# Nanobody mutations at the ferredoxin interface

Target, ferredoxin: MADIHDAFPENIEGPYYVDEQCIACGICPTEAPDHFKMSDDESHAYVYKQPENEEEESACDDALSSCPVSAIGDDG

Starting nanobody (both chains numbered sequentially): DVQLVESGGGLVQPGGSLRLSCAASGRTSSISMRGWFRQAPGKEREFVVAIFSDGIIRDAVSLEGRFTISRDNAKNTVYLQINSLRPEDTAVYYCASVAEVYDYRRGRPVHRLYWGQGTLVTVSS

Predicted complex (target, then binder):
Amino acid sequence: MADIHDAFPENIEGPYYVDEQCIACGICPTEAPDHFKMSDDESHAYVYKQPENEEEESACDDALSSCPVSAIGDDG
Amino acid sequence: DVQLVESGGGLVQPGGSLRLSCAASGRTSSISMRGWFRQAPGKEREFVVAIFSDGIIRDAVSLEGRFTISRDNAKNTVYLQINSLRPEDTAVYYCASVAEVYDYRRGRPVHRLYWGQGTLVTVSS
């Protein structure tokens, strides 16, 4: 389970975030490219745009459920 | 697309060492990450270590370096060396890979996770 207290600082403020469990596998930026991307040094992913409707929320939830290390939270 | 087969599990004594293997077949040229997870009885699957196609290695900090990944690209195989084995290391060890595949529903390439069937490691005195 992700922990907001361990969230990376690049995450834009809002419910979705990536925490320090991220292993940089690249799944979430390709699952939901309008919301997740890799940091400049590619050491982790982060949320650069929060969802603004139900379709975008569903995409973020798909990315959340696809993370192999459960590094994506929605309680931010 | 990608098939993963683990081997090398078994019964070992505390303090011992074991090397697991994971051979990949199928469309292996698009693999960007290869790694190991484990699942102890009654627990959720947890990350152990991974190696990326550019050679970068990421490991679980809590495992204190007892788990070392290496690869043989000619054989499409990665290895997990487990040293100083403890009873709490008893688990099914899963090989995992992330590969780029085309997603027809989305009309674009995506990264997809593939799992092996697992190999059991039992550590007992």
């Amino acid at each position: 389970m992700a922990d907001i207290h361990d969230a990376f600082p690049e995450n834009i403020e809002g419910p979705y975030y990536v925490d320090e469990q991220c292993i940089a596998c690249g799944i979430c930026p390709t699952e939901a490219p309008d919301h997740f991307k890799m940091s400049d040094d590619e050491s982790h992913a982060y949320v650069y745009k929060q969802p603004e409707n139900e379709e975008e929320e569903s995409a973020c939830d798909d990315a959340l459920s696809s993370c192999p290390v459960s590094a994506i939270g929605d309680d931010g | 697309d990608v098939q993963l087969v683990e081997s090398g599990g078994g019964l070992v004594q505390p303090g011992g060492s074991l090397r697991l293997s994971c051979a990949a077949s199928g469309r292996t040229s698009s693999i960007s990450m290869r790694g190991w997870f484990r699942q102890a009885p009654g627990k959720e699957r947890e990350f152990v270590v991974a190696i990326f196609s550019d050679g970068i290695i990421r490991d679980a900090v809590s495992l204190e370096g007892r788990f070392t990944i290496s690869r043989d690209n000619a054989k499409n195989t990665v290895y997990l060396q487990i040293n100083s084995l403890r009873p709490e290391d008893t688990a099914v060890y899963y090989c995992a890979s992330v590969a780029e595949v085309y997603d027809y529903r989305r009309g674009r390439p995506v990264h997809r996770l593939y799992w092996g069937q697992g190999t059991l490691v039992t550590v007992s005195s």

All structures and binding outcomes here are predictions, with no experimental measurements behind them.

## CDR3 and CDR1 around target residues 24 to 33

Val110Leu made the binder's predicted binding worse. Val110, in CDR3, had only grazed the target's Thr30, and with leucine the complex could not be modelled with confidence. A longer side chain may fit poorly here, but there were no reliable contacts to check this against. The starting design remained the baseline.

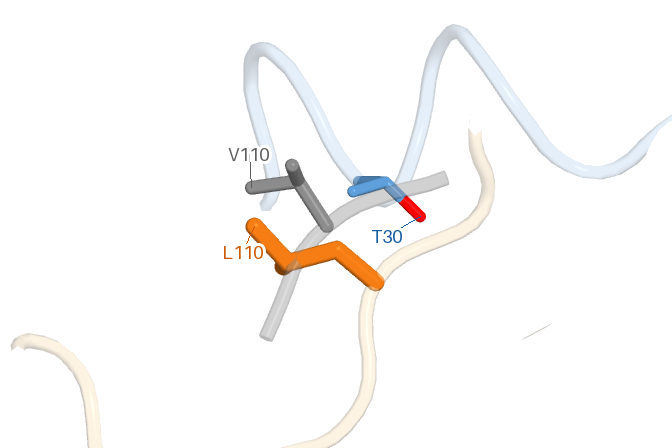
Val110Leu beside the target's Thr30, with the old side chain in gray, the new one in orange and target residues in blue. The close-ups each come from a single predicted structure, whose polar contacts are dashed; the discussion ignores those that don't recur across predictions.

Checked in silico, Ser32Tyr looked like a large upgrade. Ser32, in CDR1, had made no lasting contact. The tyrosine hydrogen-bonded to the backbone of the target's Ala24 and packed against Cys25, while the binder's His111 gained a hydrogen bond to the Cys25 backbone. Tyrosine probably suited this loop because it combines reach, a broad packing face and a polar tip. This mutant became the baseline.

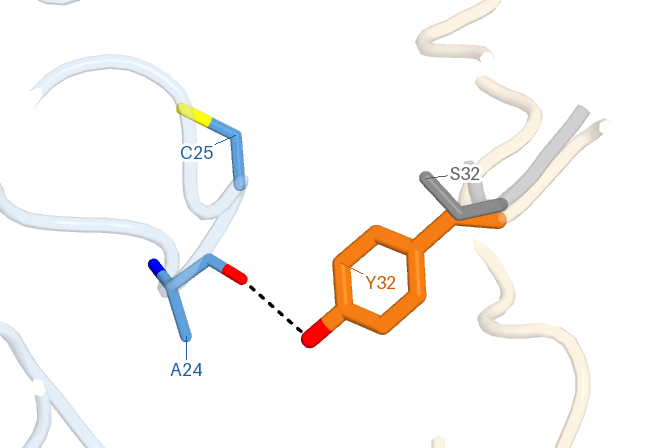
Ser32Tyr with the target's Ala24 and Cys25.

With Arg108Lys, predicted binding was far down against the baseline. Arg108, in CDR3, had hydrogen-bonded to the backbone of the target's Thr30 and rested against Pro33, whereas the lysine mutant gave no dependable binding geometry. Lysine keeps the positive charge, so arginine's flat guanidinium group, with its several hydrogen-bond donors, was probably what mattered.

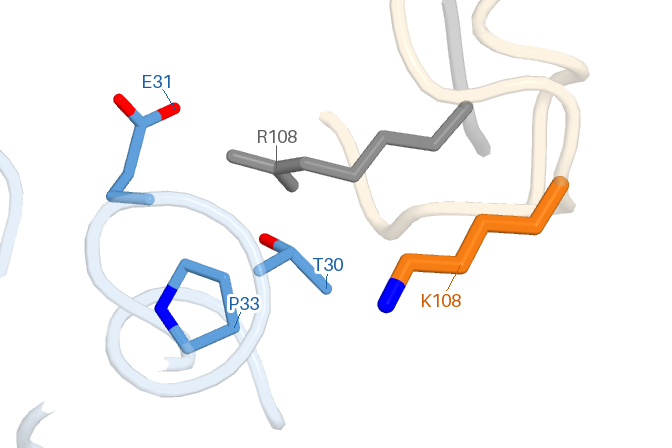
Arg108Lys with the target's Thr30, Glu31 and Pro33.

## CDR2 and CDR3 on the target's loops and helix

A mutant combining Phe52Leu, Arg58Ser and Arg106Leu was expected to come out behind the baseline. In CDR2, Phe52 had packed against the target's Ala24, while leucine only brushed Ile23 and Ala24. Ser58 still touched the target's Ile23 but lacked the arginine's hydrogen bonds to the backbone of Cys22, Ile23 and Ser43. In CDR3, Leu106 gave up the salt bridge to the target's Glu31. The lost polar contacts were a plausible cause, though no single mutation could be blamed.

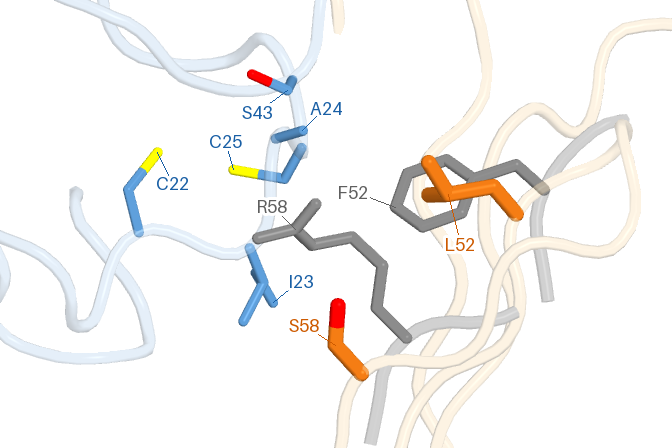
Arg58Ser and Phe52Leu with the target's Cys22, Ile23, Ala24, Cys25 and Ser43.

Arg58Val alone made the nanobody bind far worse in the model. Like serine, valine kept contact with the target's Ile23 but made none of the backbone hydrogen bonds. Packing was apparently not enough at a position where a long side chain could donate hydrogen bonds to the target's loops. The contacts did not explain why this mutant fell further than the combined one.

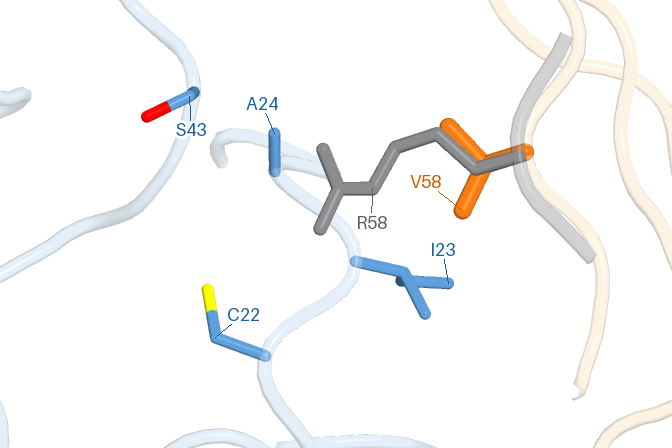
Arg58Val with the target's Cys22, Ile23, Ala24 and Ser43.

Leu113Ile looked like a wash in silico. Leu113, in CDR3, had lightly touched the target's Ile27 and Pro68. Isoleucine packed against both, and the binder's Arg108 added a hydrogen bond to the target's Glu31 backbone, without any net benefit. Either hydrophobic isomer seemed to suit this nonpolar patch, and the baseline kept leucine.

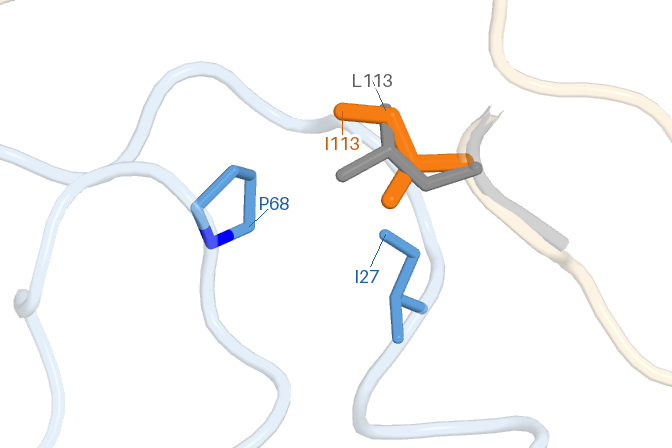
Leu113Ile with the target's Ile27 and Pro68.

Tyr32Asp sent modelled binding far below the baseline. The tyrosine had bonded to the target's Ala24 backbone and lain against Cys25, but the aspartate mutant could not be placed reliably. Aspartate is short, has no ring and brings negative charge toward an acidic protein, and any of these could have contributed.

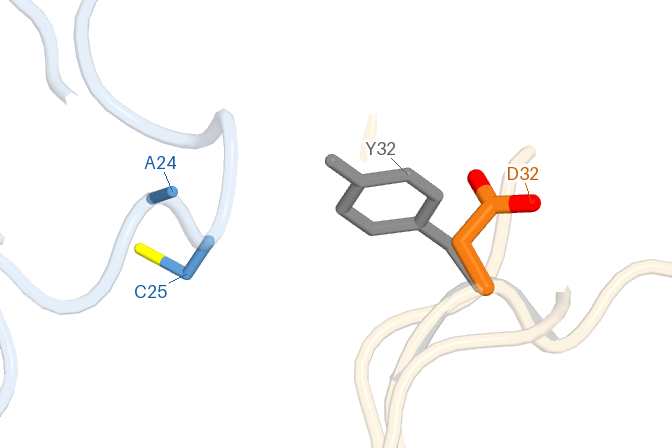
Tyr32Asp, laid onto the earlier design's pose, with the target's Ala24 and Cys25.

## CDR3 along the target's Thr30 and Glu31

Val110Ile was predicted to finish behind the baseline. Both residues packed against the target's Thr30. The binder gained contacts from Arg58 to the target's Ser43 and from Leu113 to Pro68, but lost the hydrogen bonds from Tyr32 to the target's Ala24 and from His111 to Cys25. The extra methyl group may have shifted how the binder sat, trading those bonds for less useful packing.

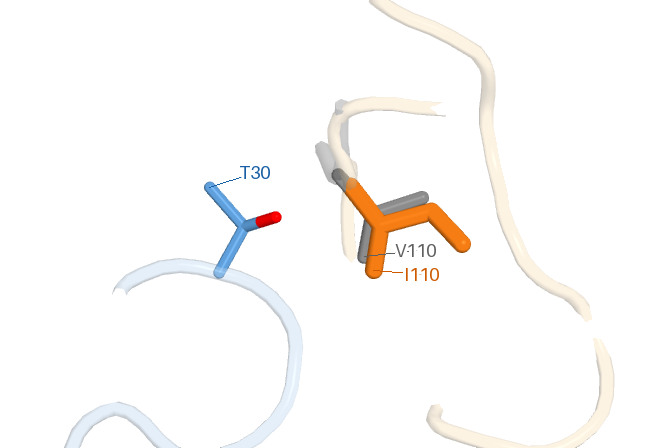
Val110Ile with the target's Thr30.

Arg108Leu made computed binding far worse. Leucine kept neither the hydrogen bond to the target's Thr30 nor the packing on Pro33. Elsewhere, the binder's Tyr32 switched its backbone partner from the target's Ala24 to Cys25, and His111 lost its bond to Cys25. Arg106 picked up the target's Thr30 backbone and Leu113 packed on Pro68, but these did not compensate. Together with the lysine result, this suggested a specific need for arginine at 108.

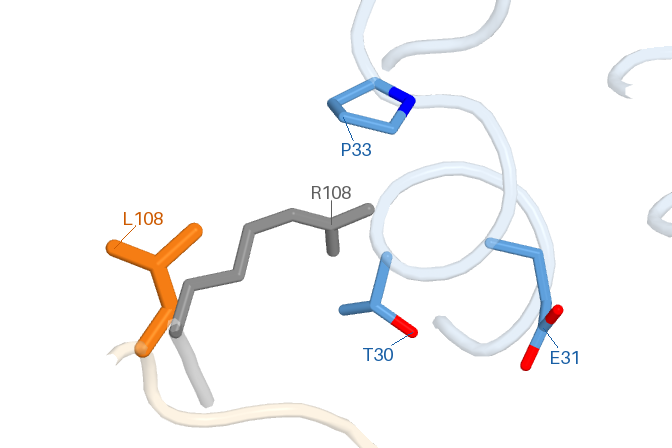
Arg108Leu with the target's Thr30, Glu31 and Pro33.

In silico, Arg106Ile looked like a downgrade. Arg106 had formed a salt bridge with the target's Glu31, while isoleucine found no lasting partner. The binder's Tyr32 also lost its hydrogen bond to the target's Ala24. As with leucine in the combined mutant, a nonpolar side chain had little to offer the glutamate, which probably accounted for part of the decline.

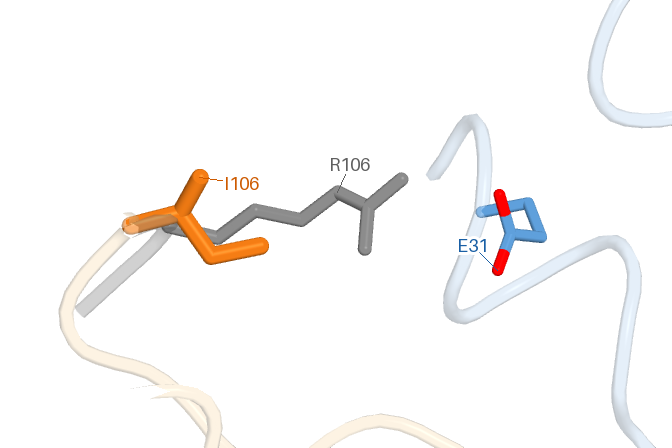
Arg106Ile with the target's Glu31.

With Val110Met, predicted binding was down against the baseline. Methionine extended valine's contact with the target's Thr30 to include Glu31, but the binder's Arg106 lost its salt bridge to that glutamate. Tyr32 moved its hydrogen bond from the target's Ala24 to Cys25, His111 lost its bond to Cys25, and Leu113 gained packing on Pro68. The longer side chain seemed to gain surface at the expense of other residues' polar contacts.

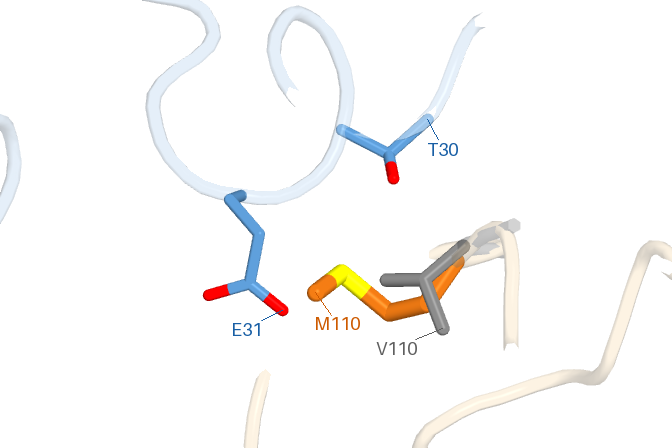
Val110Met with the target's Thr30 and Glu31.

## CDR2 near the target's Ala24 and CDR3 near Thr30

If tested, Phe52Tyr would be expected to trail the baseline. Phenylalanine's packing on the target's Ala24 gave way to a hydrogen bond with the Ile23 backbone, and the binder's Leu113 packed on the target's Pro68. The contacts did not explain the decline, although accommodating the hydroxyl may have cost more than its bond returned.

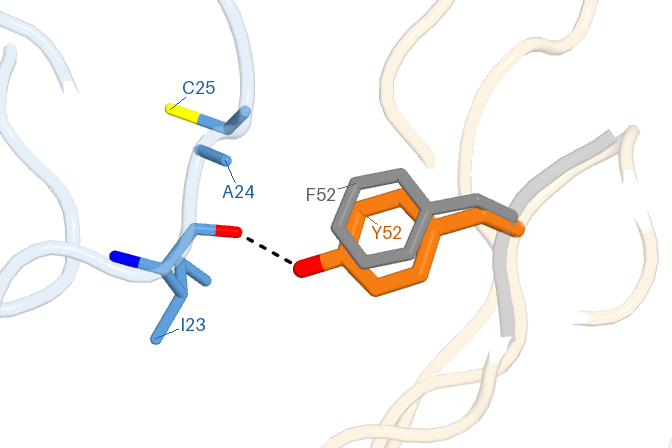
Phe52Tyr with the target's Ile23, Ala24 and Cys25.

Phe52Asn made the binder's predicted binding better. Asparagine gave up the packing on the target's Ala24 and made no persistent contact of its own, so no new interaction explained the gain. Taken with the tyrosine result, it suggested that an aromatic ring was an awkward fit here. This mutant became the baseline.

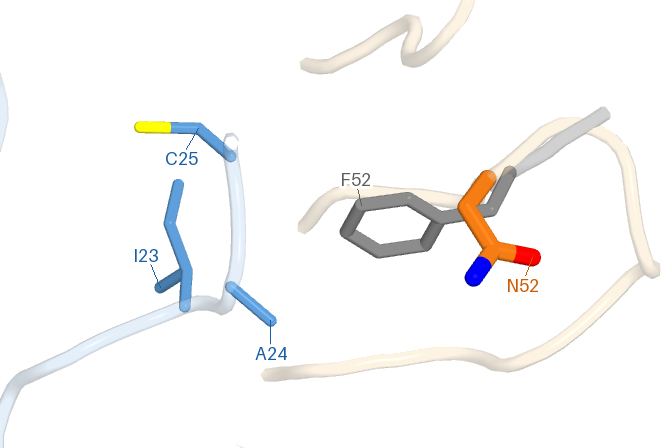
Phe52Asn with the target's Ile23, Ala24 and Cys25.

Checked computationally, Val110Thr looked like a large downgrade. Threonine replaced valine's packing on the target's Thr30 with a hydrogen bond to it, and the binder's His111 gained a bond to the target's Gly26 backbone. Threonine is close to valine in size, so the cost may have come from taking a hydroxyl out of water. With leucine, isoleucine and methionine also behind, the position seemed to favor a side chain that was both small and nonpolar.

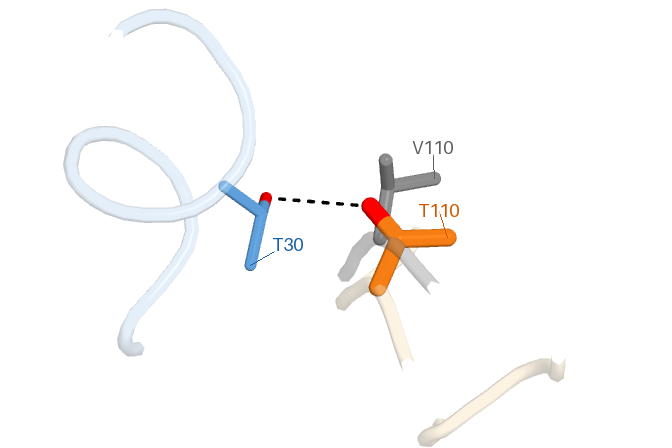
Val110Thr with the target's Thr30.

## The target's Asp41–Glu42 loop and its Cys25–Ile27 surface

With Asn52Arg, Ile56Arg and Arg105Gly together, predicted binding was up against the baseline. None of the replaced residues had held a steady contact. In CDR2, Arg52 formed a salt bridge with the target's Glu42 and a hydrogen bond to its backbone, while Arg56 bonded to the Asp41 backbone. The binder's Arg58 gained a bond to the target's Cys22 backbone, and Gly105 in CDR3 stayed out of contact. Long, positive side chains plausibly suited this acidic loop, but the mutations' separate contributions were unknown. The mutant became the baseline with all three carried forward.

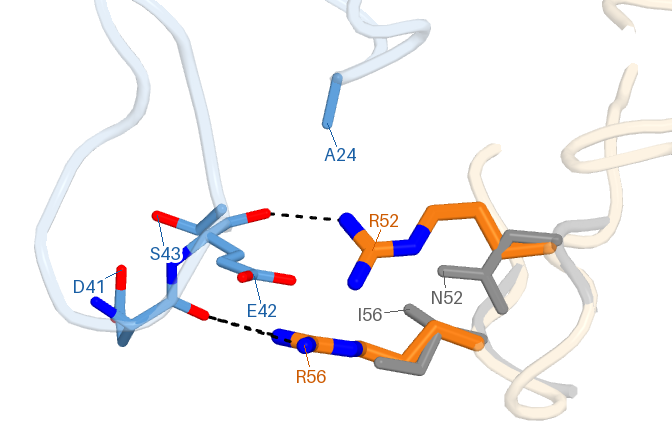
Asn52Arg and Ile56Arg with the target's Ala24, Asp41, Glu42 and Ser43.

Val98Ile was expected to come out level with the baseline. Val98, in CDR3, had packed against the target's Ile27, and isoleucine reached Cys25 as well. There was apparently room for another methyl group but little to gain from it, so valine stayed.

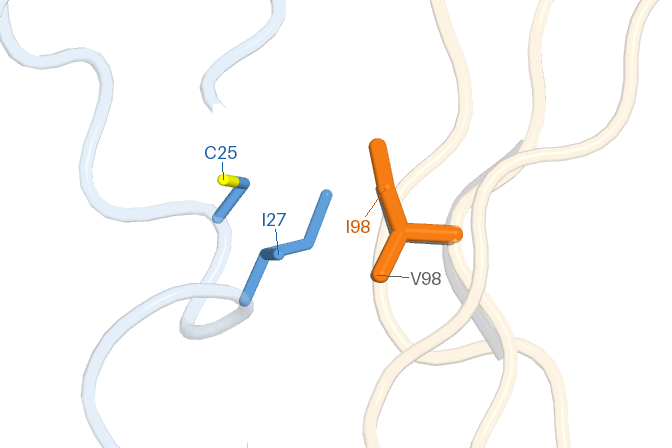
Val98Ile with the target's Cys25 and Ile27.

Arg34Met, Val98Ile and Pro109Tyr together left modelled binding about the same. Ile98 again packed on the target's Cys25 and Ile27. Position 34 in CDR1 made no sustained contact as either residue, and Tyr109 in CDR3 only skimmed the target's Thr30, as proline had. Since Val98Ile alone was neutral, the other two probably had little combined effect. The baseline was unchanged.

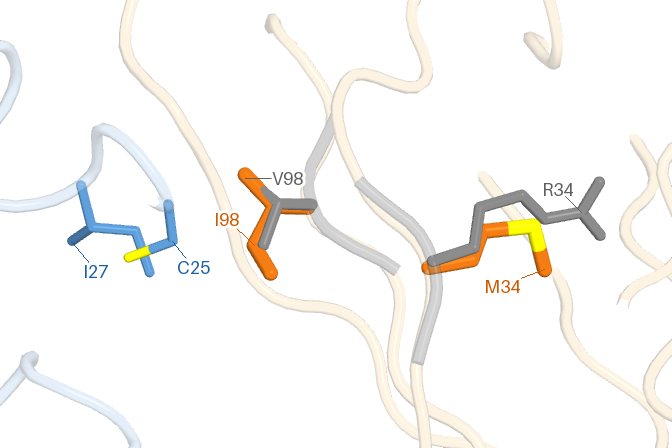
Val98Ile and Arg34Met with the target's Cys25 and Ile27.

## What the predictions favor against ferredoxin

The best design carried Ser32Tyr, Phe52Arg (by way of asparagine), Ile56Arg and Arg105Gly. It was predicted to bind far better than the starting nanobody, with a confidently modelled interface.

Its sequence: DVQLVESGGGLVQPGGSLRLSCAASGRTSSIYMRGWFRQAPGKEREFVVAIRSDGRIRDAVSLEGRFTISRDNAKNTVYLQINSLRPEDTAVYYCASVAEVYDYGRGRPVHRLYWGQGTLVTVSS

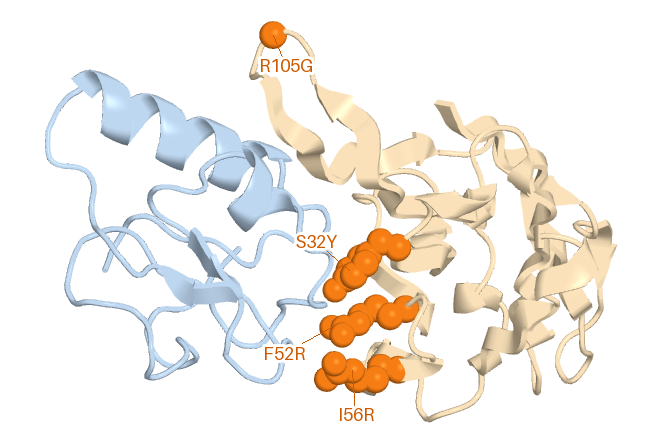
The whole final complex, with the target in pale blue, the binder in pale orange and side chains that differ from the start as orange spheres.

The predictions favored a largely hydrophobic contact surface on the binder. Tyr32, the largest gain from one mutation, packed on the target's Cys25, although its hydrogen bond to Ala24 was absent from the final model. Met33, Phe37 and Phe47 together covered the target's Ile23, Cys25, Pro68 and Val69, and His111 lay against Gly26, Ile27 and Thr30 with backbone bonds to Cys25 and Thr30. Those four binder positions were never varied. Medium aliphatic residues served at 98 and 113, against the target's Ile27 and Pro68, and valine was preferred at 110, against Thr30.

Around this surface, the predictions favored arginines that reached the target's backbone and acidic side chains. Arg58, bonded in the final model to the backbone of the target's Glu20 and Cys22, and Arg108, on Thr30 and Pro33, were especially costly to replace. Arg106 paired with the target's Glu31, while Arg52 and Arg56, supported only as part of a combined mutant, engaged Glu42 and Asp41.

The models argued against swapping the arginines at 58, 106 or 108 for nonpolar residues, or even for lysine at 108. They also disfavored aspartate at 32, an aromatic ring at 52, and a larger or polar side chain at 110. Added contacts often brought no predicted benefit, particularly when existing hydrogen bonds or salt bridges were lost in exchange.